# Fitting a nanobody to the helix and strand of an acylphosphatase

The surface this nanobody covers on Methanofollis acylphosphatase is a helix and a neighboring strand, where hydrophobic side chains lie among charged ones.

Target sequence: MKTIRVRVTGKVQHVGFRACTRKIATTLGIGGAVRNLQNGTVEIDATGDDAVLEKFLGMIYTCPRVVIRDLEIEDLPLSRYAEFSICRETGQ

Starting nanobody: QLQLVESGGGLVQAGGSLRLSCTASGSYNLIGWFRQGPGKEREFVAYILGSDGSTYYADSVKGRFTISRDNAKNTLYLQMNSLKSEDTAVYYCAAITFARTSREVWGKGTRVTVSS

In silico complex, binder last:
Amino acid sequence: MKTIRVRVTGKVQHVGFRACTRKIATTLGIGGAVRNLQNGTVEIDATGDDAVLEKFLGMIYTCPRVVIRDLEIEDLPLSRYAEFSICRETGQ
Amino acid sequence: QLQLVESGGGLVQAGGSLRLSCTASGSYNLIGWFRQGPGKEREFVAYILGSDGSTYYADSVKGRFTISRDNAKNTLYLQMNSLKSEDTAVYYCAAITFARTSREVWGKGTRVTVSS
């Protein structure tokens, strides 16, 4: 069980990516959050075992209308979430 | 350090088939293929999970492309059937690791040209 932060770069804002991400995470039982950042990227915090997080990352590439060019992943201190939520855009 | 080396690109006629290979020199959590066509952004093609071998495909290639791997050789394959001119691109192998300083690792690419 670990918490990761994923920065997603590409055509990822205003194309339904956050909603698709939440649906995938909820289906997999992943807790966390997703938000748009002002620089046009999307940030995802997700808590799960390695196998479930692998599946999560593989599935977000299949979101319709989304183009993922790059992922940047870092470890965070373990955090537990009751659900997976969409957060409001920072500074908007 | 994980390194990825692609091979198998070339010229093929529309309707034909080609198999790409990617040899990995280390461990990963996900590994797959991306492509960049002329004047286009790089796009996802397919992934395979390290843990259970589940596969994911872009809609544009479903039913025509098959991703697979040989764990003994640490080698990833992309079987491409029913090729179309729209499949012309440089194909990149890419991997994701959950290491402390997690990174996407990319190969140098192998060129596929589909002639009509």

The target's helix carries Glu54, Leu57 and Tyr61, and the strand runs from Ile68 to Asp75. Numbering is sequential along each chain, without an antibody scheme.

All structures and binding effects here, however believable, are computed predictions rather than measurements. Each variant mutates the binder and is compared with the baseline, the best design so far.

## Along the helix

Problem: Binder Tyr56 rests on target Gly58 and Met59, while Ser102 grazes target Ile73. Will Tyr56 to Leu and Ser102 to Val let the binder engage the target more strongly?

Solution: No, the prediction is weaker engagement. Val102 settles against target Ile73, but Leu56 keeps only target Met59. Losing the broad ring may outweigh valine's gain.

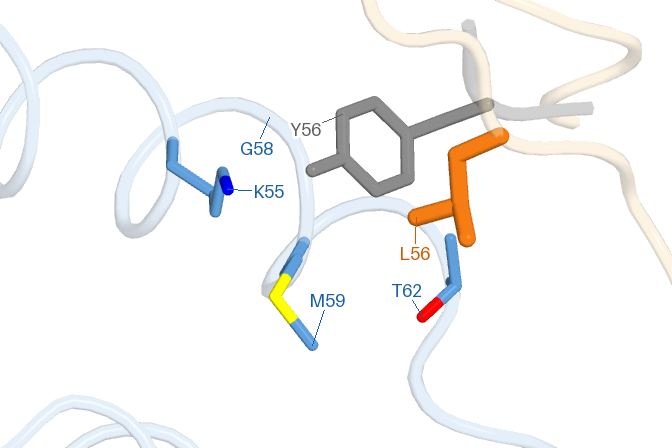
Tyr56 to Leu, with the old side chain gray, the new one orange, and target Lys55, Gly58, Met59 and Thr62 blue. Throughout, dashed lines are the polar contacts of just the one model drawn; the description keeps to bonds found in a majority of the models.

Problem: Binder Thr97 and Ala99 lightly brush target Ile73 and Asp75, respectively. Do Thr97 to Phe and Ala99 to Val hurt or help binding?

Solution: They hurt predicted binding. Phe97 finds no steady partner and Val99 only skims target Ile73. The binder shifts, losing its salt bridge to target Arg69, perhaps to accommodate the bulk.

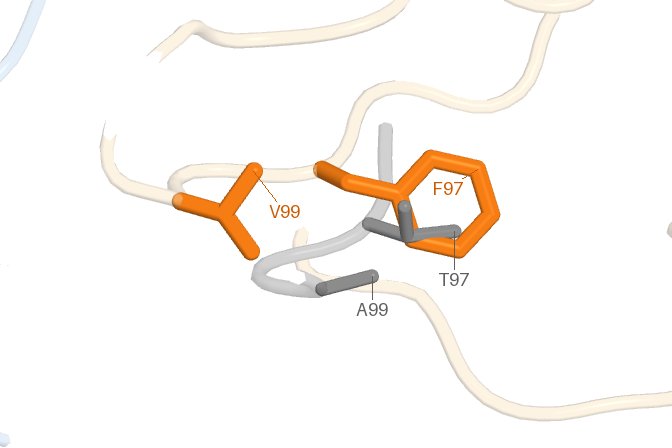
Thr97 to Phe and Ala99 to Val, with the old binder overlaid on the new pose.

Problem: Binder Tyr47 leans on target Tyr61, and Gly50 just reaches target Glu54. Do Tyr47 to Gly and Gly50 to Ser sacrifice binding strength?

Solution: No, predicted strength improves, and this becomes the baseline. Neither new residue makes steady contact, but the binder moves, bringing its Leu30 onto target Tyr61 and its Tyr56 onto target Thr62. This repositioning may explain the gain.

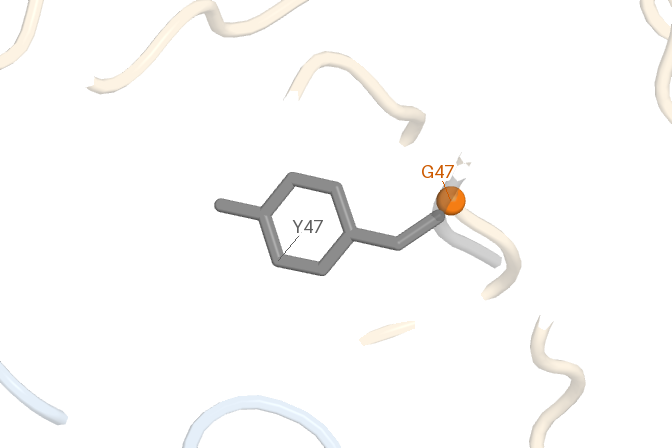
Tyr47 to Gly, with the old binder overlaid on the new pose.

Problem: Binder Ile96 sits against target Tyr61. Does Ile96 to Val strengthen binding?

Solution: No, modelled binding gets weaker. Valine still meets the same ring but, being one carbon smaller, probably covers it less well.

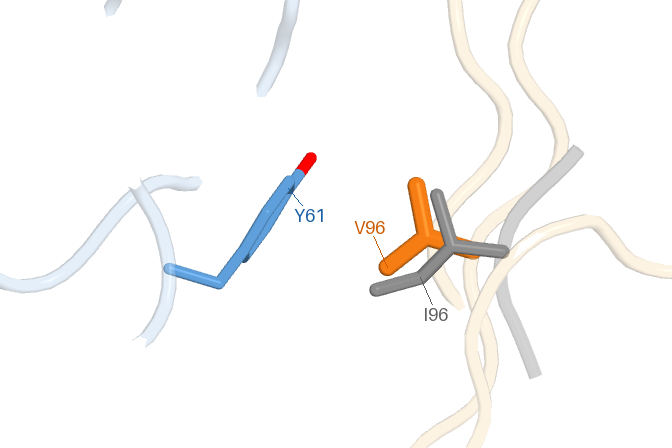
Ile96 to Val beside target Tyr61.

## The long loop and the strand

Problem: Binder Ala99 grazes target Leu71 and Ile73, and Arg100 shares a backbone hydrogen bond with that isoleucine. Will Ala99 to Gly and Arg100 to Ser make engagement stronger?

Solution: No, it is expected to weaken. The pose shifts, Gly99 brushes target Asp75, and Ser100 bonds to that aspartate's backbone. Binder Leu30 and Ile96 leave target Tyr61. Glycine may make the loop too flexible.

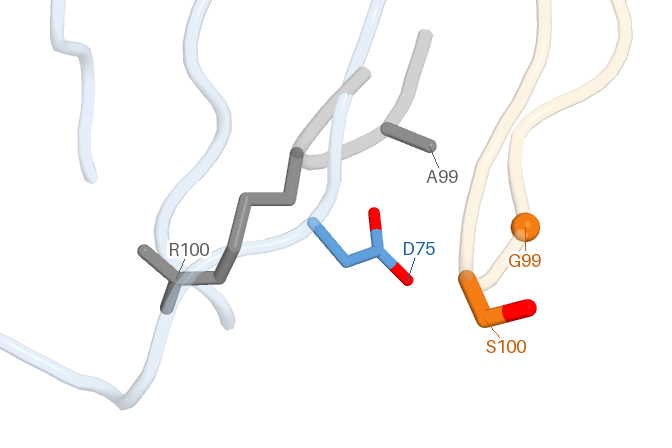
Ala99 to Gly and Arg100 to Ser near target Asp75.

Problem: Binder Ala99 skims the target strand, while Glu104 hydrogen-bonds to target Tyr61. Do Ala99 to Phe and Glu104 to Leu hurt or help?

Solution: They hurt computed binding. In a shifted pose, Leu104 lies against target Asp70 and Leu71, pairing backbones with the latter, while Phe99 has no stable contact. The lost polar bond and an unused ring could both cost something.

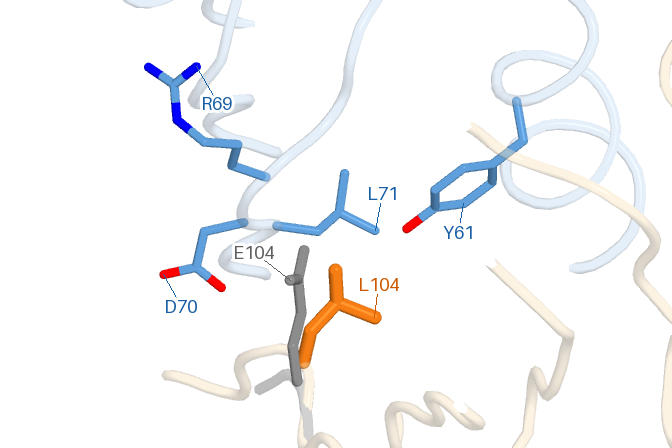
Glu104 to Leu among target Tyr61, Arg69, Asp70 and Leu71.

Problem: Binder Ile96 contacts target Tyr61, and Ala99 just reaches the strand. Do Ile96 to Phe and Ala99 to Val sacrifice strength?

Solution: Yes, much predicted strength is lost. Phe96 still meets target Tyr61, Val99 has no steady partner, and binder Phe98 leaves target Glu54. Since valine also loses at position 96, isoleucine may fit best, though Val99 could share the blame.

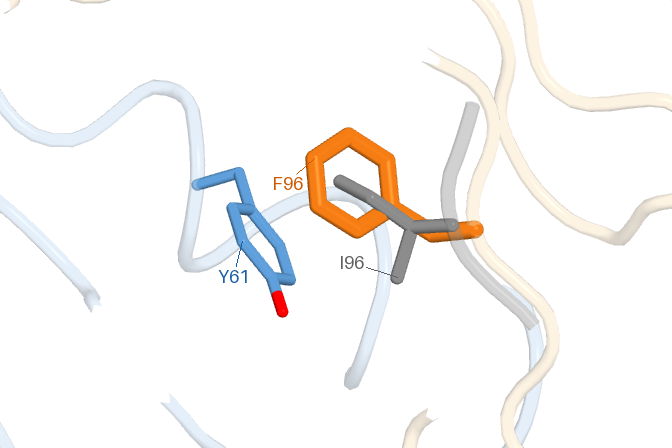
Ile96 to Phe beside target Tyr61.

Problem: Binder Arg100 pairs its backbone with that of target Ile73. Does Arg100 to Thr strengthen binding?

Solution: Yes, predicted binding strengthens, and Thr100 joins the baseline. It merely brushes target Asp75, but the binder resettles: Asn29 meets target Glu54, Leu30 meets target Leu57, and Arg42 bonds to target Arg69's backbone. The Gly99 and Ser100 variant gains these too, so they alone cannot explain the improvement.

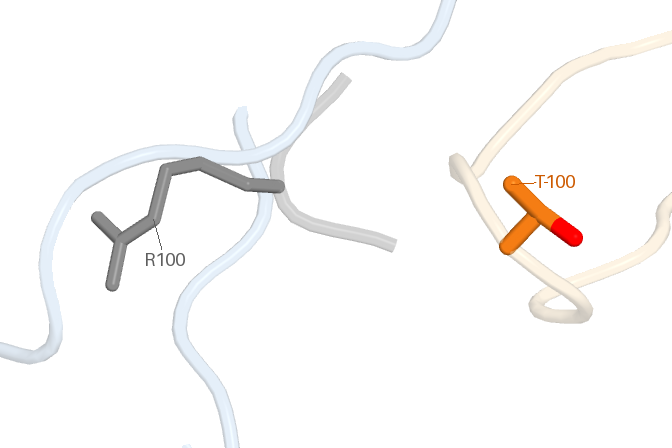
Arg100 to Thr, with the old binder overlaid on the new pose.

## Around target Glu54 and Leu57

Problem: Binder Leu49 lies against target Glu54 and Lys55, and Ser50 grazes that glutamate. Will Leu49 to Phe and Ser50 to Thr let the binder engage more strongly?

Solution: No, far less strongly in the model. Phe49 covers target Lys55, Gly58 and Met59, while Thr50 makes no lasting contact. The larger ring may push the binder out of place, as its Phe44 loses target Tyr61.

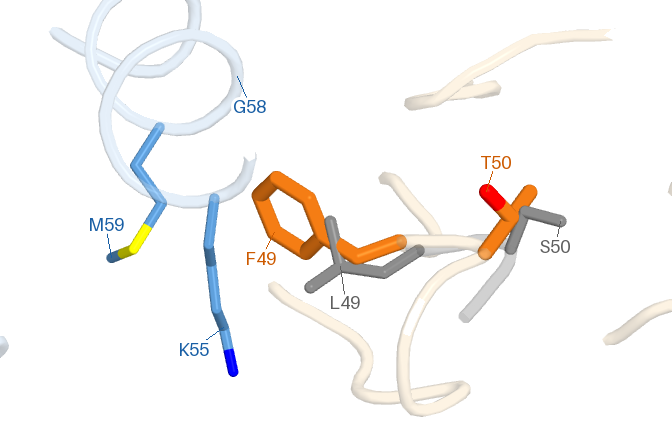
Leu49 to Phe and Ser50 to Thr near target Lys55, Gly58 and Met59.

Problem: Binder Tyr56 covers target Gly58, Met59 and Thr62, while Phe98 nestles among target Asp50, Leu53, Glu54 and Leu57. Do Tyr56 to His and Phe98 to Tyr hurt or help?

Solution: They hurt predicted binding badly. His56 keeps only target Met59. Tyr98 leaves target Asp50 and Leu53 and hydrogen-bonds to the helix backbone, suggesting that its hydroxyl draws the ring from its seat.

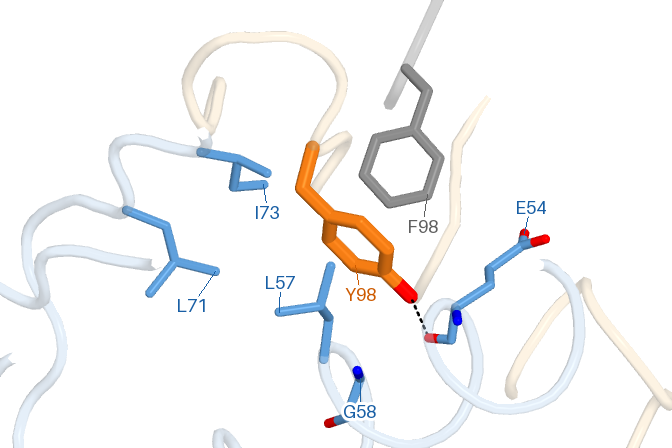
Phe98 to Tyr among target Glu54, Leu57, Gly58, Leu71 and Ile73.

Problem: Binder Phe98 occupies that same helix patch, and Glu104 touches target Leu71 near the like-charged Asp70. Do Phe98 to Lys and Glu104 to Arg sacrifice strength?

Solution: Yes, the predicted loss is large. No reliable pose emerges, so new contacts are unknown. Placing a charge against the target's leucines is a plausible cause.

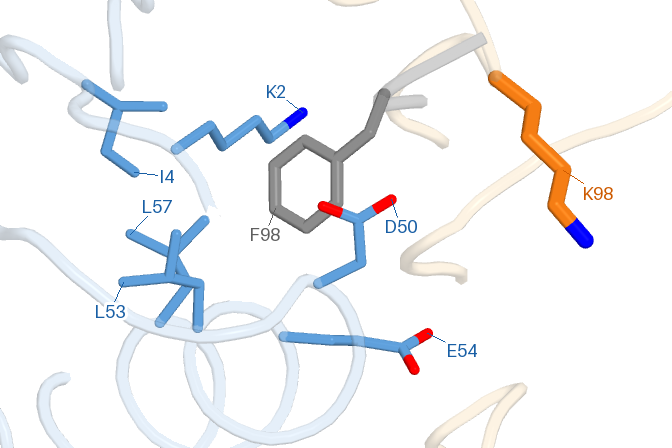
Phe98 to Lys with target Asp50, Leu53, Glu54 and Leu57.

Problem: Binder Asn29 touches and hydrogen-bonds to target Glu54, while Arg103 skims target Ile73. Do Asn29 to His and Arg103 to Asn strengthen binding?

Solution: No, computed binding gets much weaker, and the binder cannot be placed with confidence. Histidine may not reproduce asparagine's bonding geometry, although either mutation could be responsible.

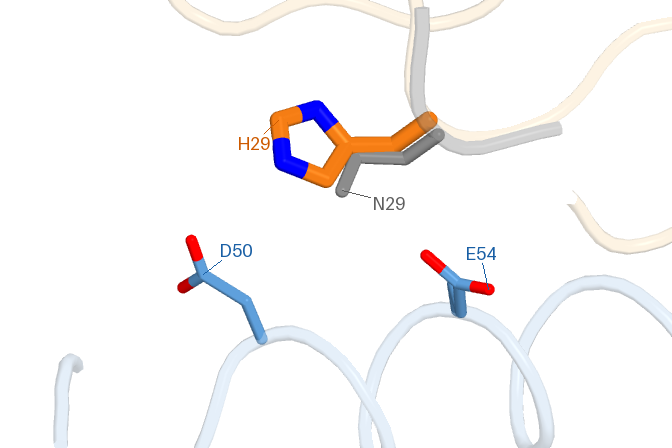
Asn29 to His, overlaid on the earlier pose near target Asp50 and Glu54.

## The edge of the strand

Problem: Binder Glu104 rests on target Leu71, close to the target's negative Asp70. Will Glu104 to Gln let the binder engage more strongly?

Solution: No, predicted engagement is far weaker. Gln104 removes the like-charge pairing and hydrogen-bonds to target Tyr61 and the Leu71 backbone, so local contacts do not explain the drop. Losses elsewhere, including binder Phe98's contacts with target Lys2 and Asp50, may contribute.

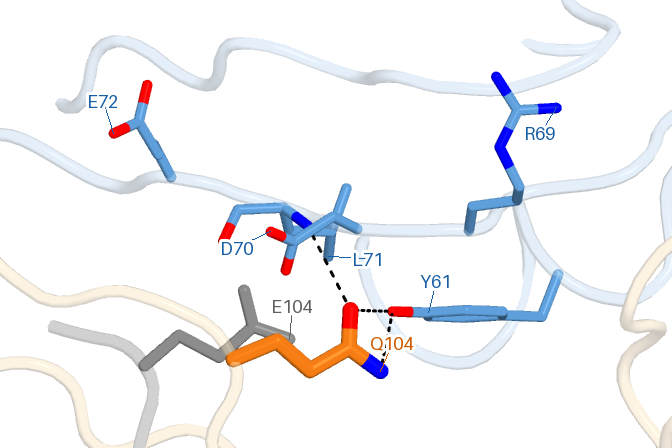
Glu104 to Gln near target Tyr61, Asp70 and Leu71.

Problem: Binder Thr101 brushes target Asp75, and Ser102 hydrogen-bonds to target Lys2 and Asp75. Do Thr101 to Asn and Ser102 to His hurt or help?

Solution: They greatly hurt modelled binding. Both new residues only graze target Ile73, and serine's bonds disappear. A small hydroxyl probably fits between those charged partners better than a ring.

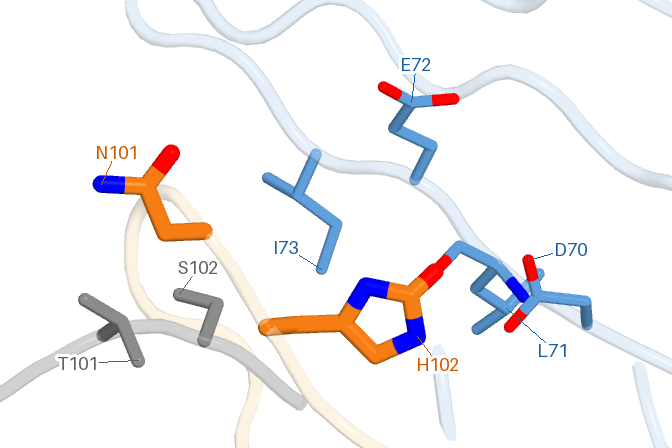
Thr101 to Asn and Ser102 to His beside target Asp70 through Ile73.

## The middle of the helix face

Problem: Binder Leu30 presses against target Leu57. Does Leu30 to Gln sacrifice strength?

Solution: Yes, predicted strength falls sharply, with no dependable pose. A polar amide is probably a poor substitute in this leucine-to-leucine contact.

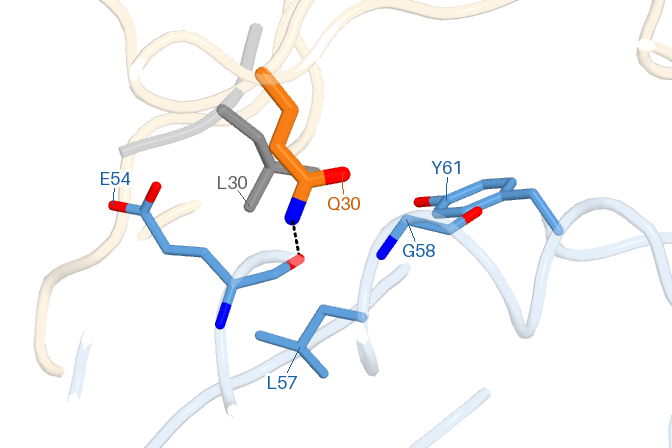
Leu30 to Gln with target Glu54, Leu57, Gly58 and Tyr61.

Problem: Binder Gly47 has no steady partner, while Leu49 lies on target Glu54 and Lys55. Do Gly47 to Tyr and Leu49 to Ala strengthen binding?

Solution: Yes, expected binding strengthens, and both mutations are kept. Tyr47 regains target Tyr61, Ala49 just reaches target Glu54, and binder Asp52 forms a salt bridge with target Lys55. An earlier variant improves while removing Tyr47, so the ring's value may depend on its neighbors, such as a smaller residue 49.

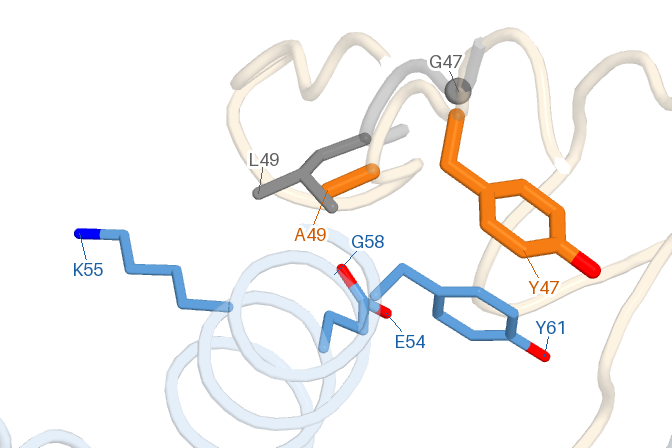
Gly47 to Tyr and Leu49 to Ala near target Glu54, Lys55, Gly58 and Tyr61.

## The whole interface

That last variant is the best overall, predicted to bind far better than the start, with a confidently modelled interface. Its net mutations are Leu49 to Ala, Gly50 to Ser and Arg100 to Thr.

Final nanobody: QLQLVESGGGLVQAGGSLRLSCTASGSYNLIGWFRQGPGKEREFVAYIASSDGSTYYADSVKGRFTISRDNAKNTLYLQMNSLKSEDTAVYYCAAITFATTSREVWGKGTRVTVSS

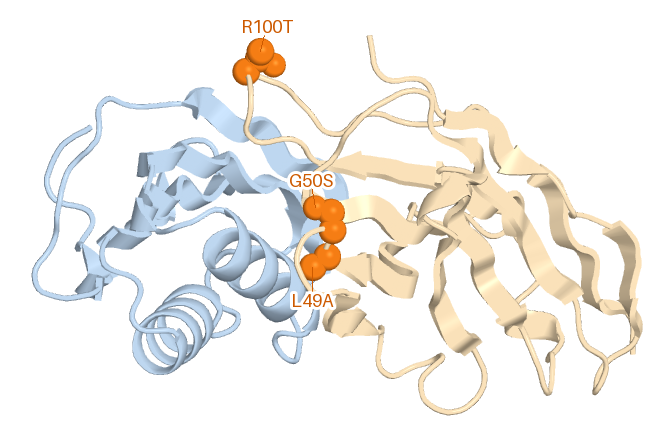
The final complex, with the target pale blue, the binder pale orange, and side chains that differ from the start as orange spheres.

The predictions favor a hydrophobic center: binder Leu30 and Phe98 against target Leu57, and the binder's aromatic Phe34, Phe44 and Tyr47 around target Tyr61. Nearby, they favor isoleucine at binder position 96 and a broad tyrosine at 56 over target Gly58 and Met59.

Polar partners surround this center. The binder's small Asn29, Ser50 and Ser51 hydrogen-bond to target Glu54, while its Glu41, Arg42, Asp52 and Arg103 pair with target Arg69, Asp70, Lys55 and Glu72, respectively. Along the strand, the favored binder loop keeps Thr100, Ser102 and Glu104, despite that glutamate's like-charged neighbor.

Single mutations argue against glutamine at binder positions 30 or 104 and valine at 96. Paired mutations suggest, less directly, avoiding polar groups at 98 and extra bulk at 49, 97, 99 or 102.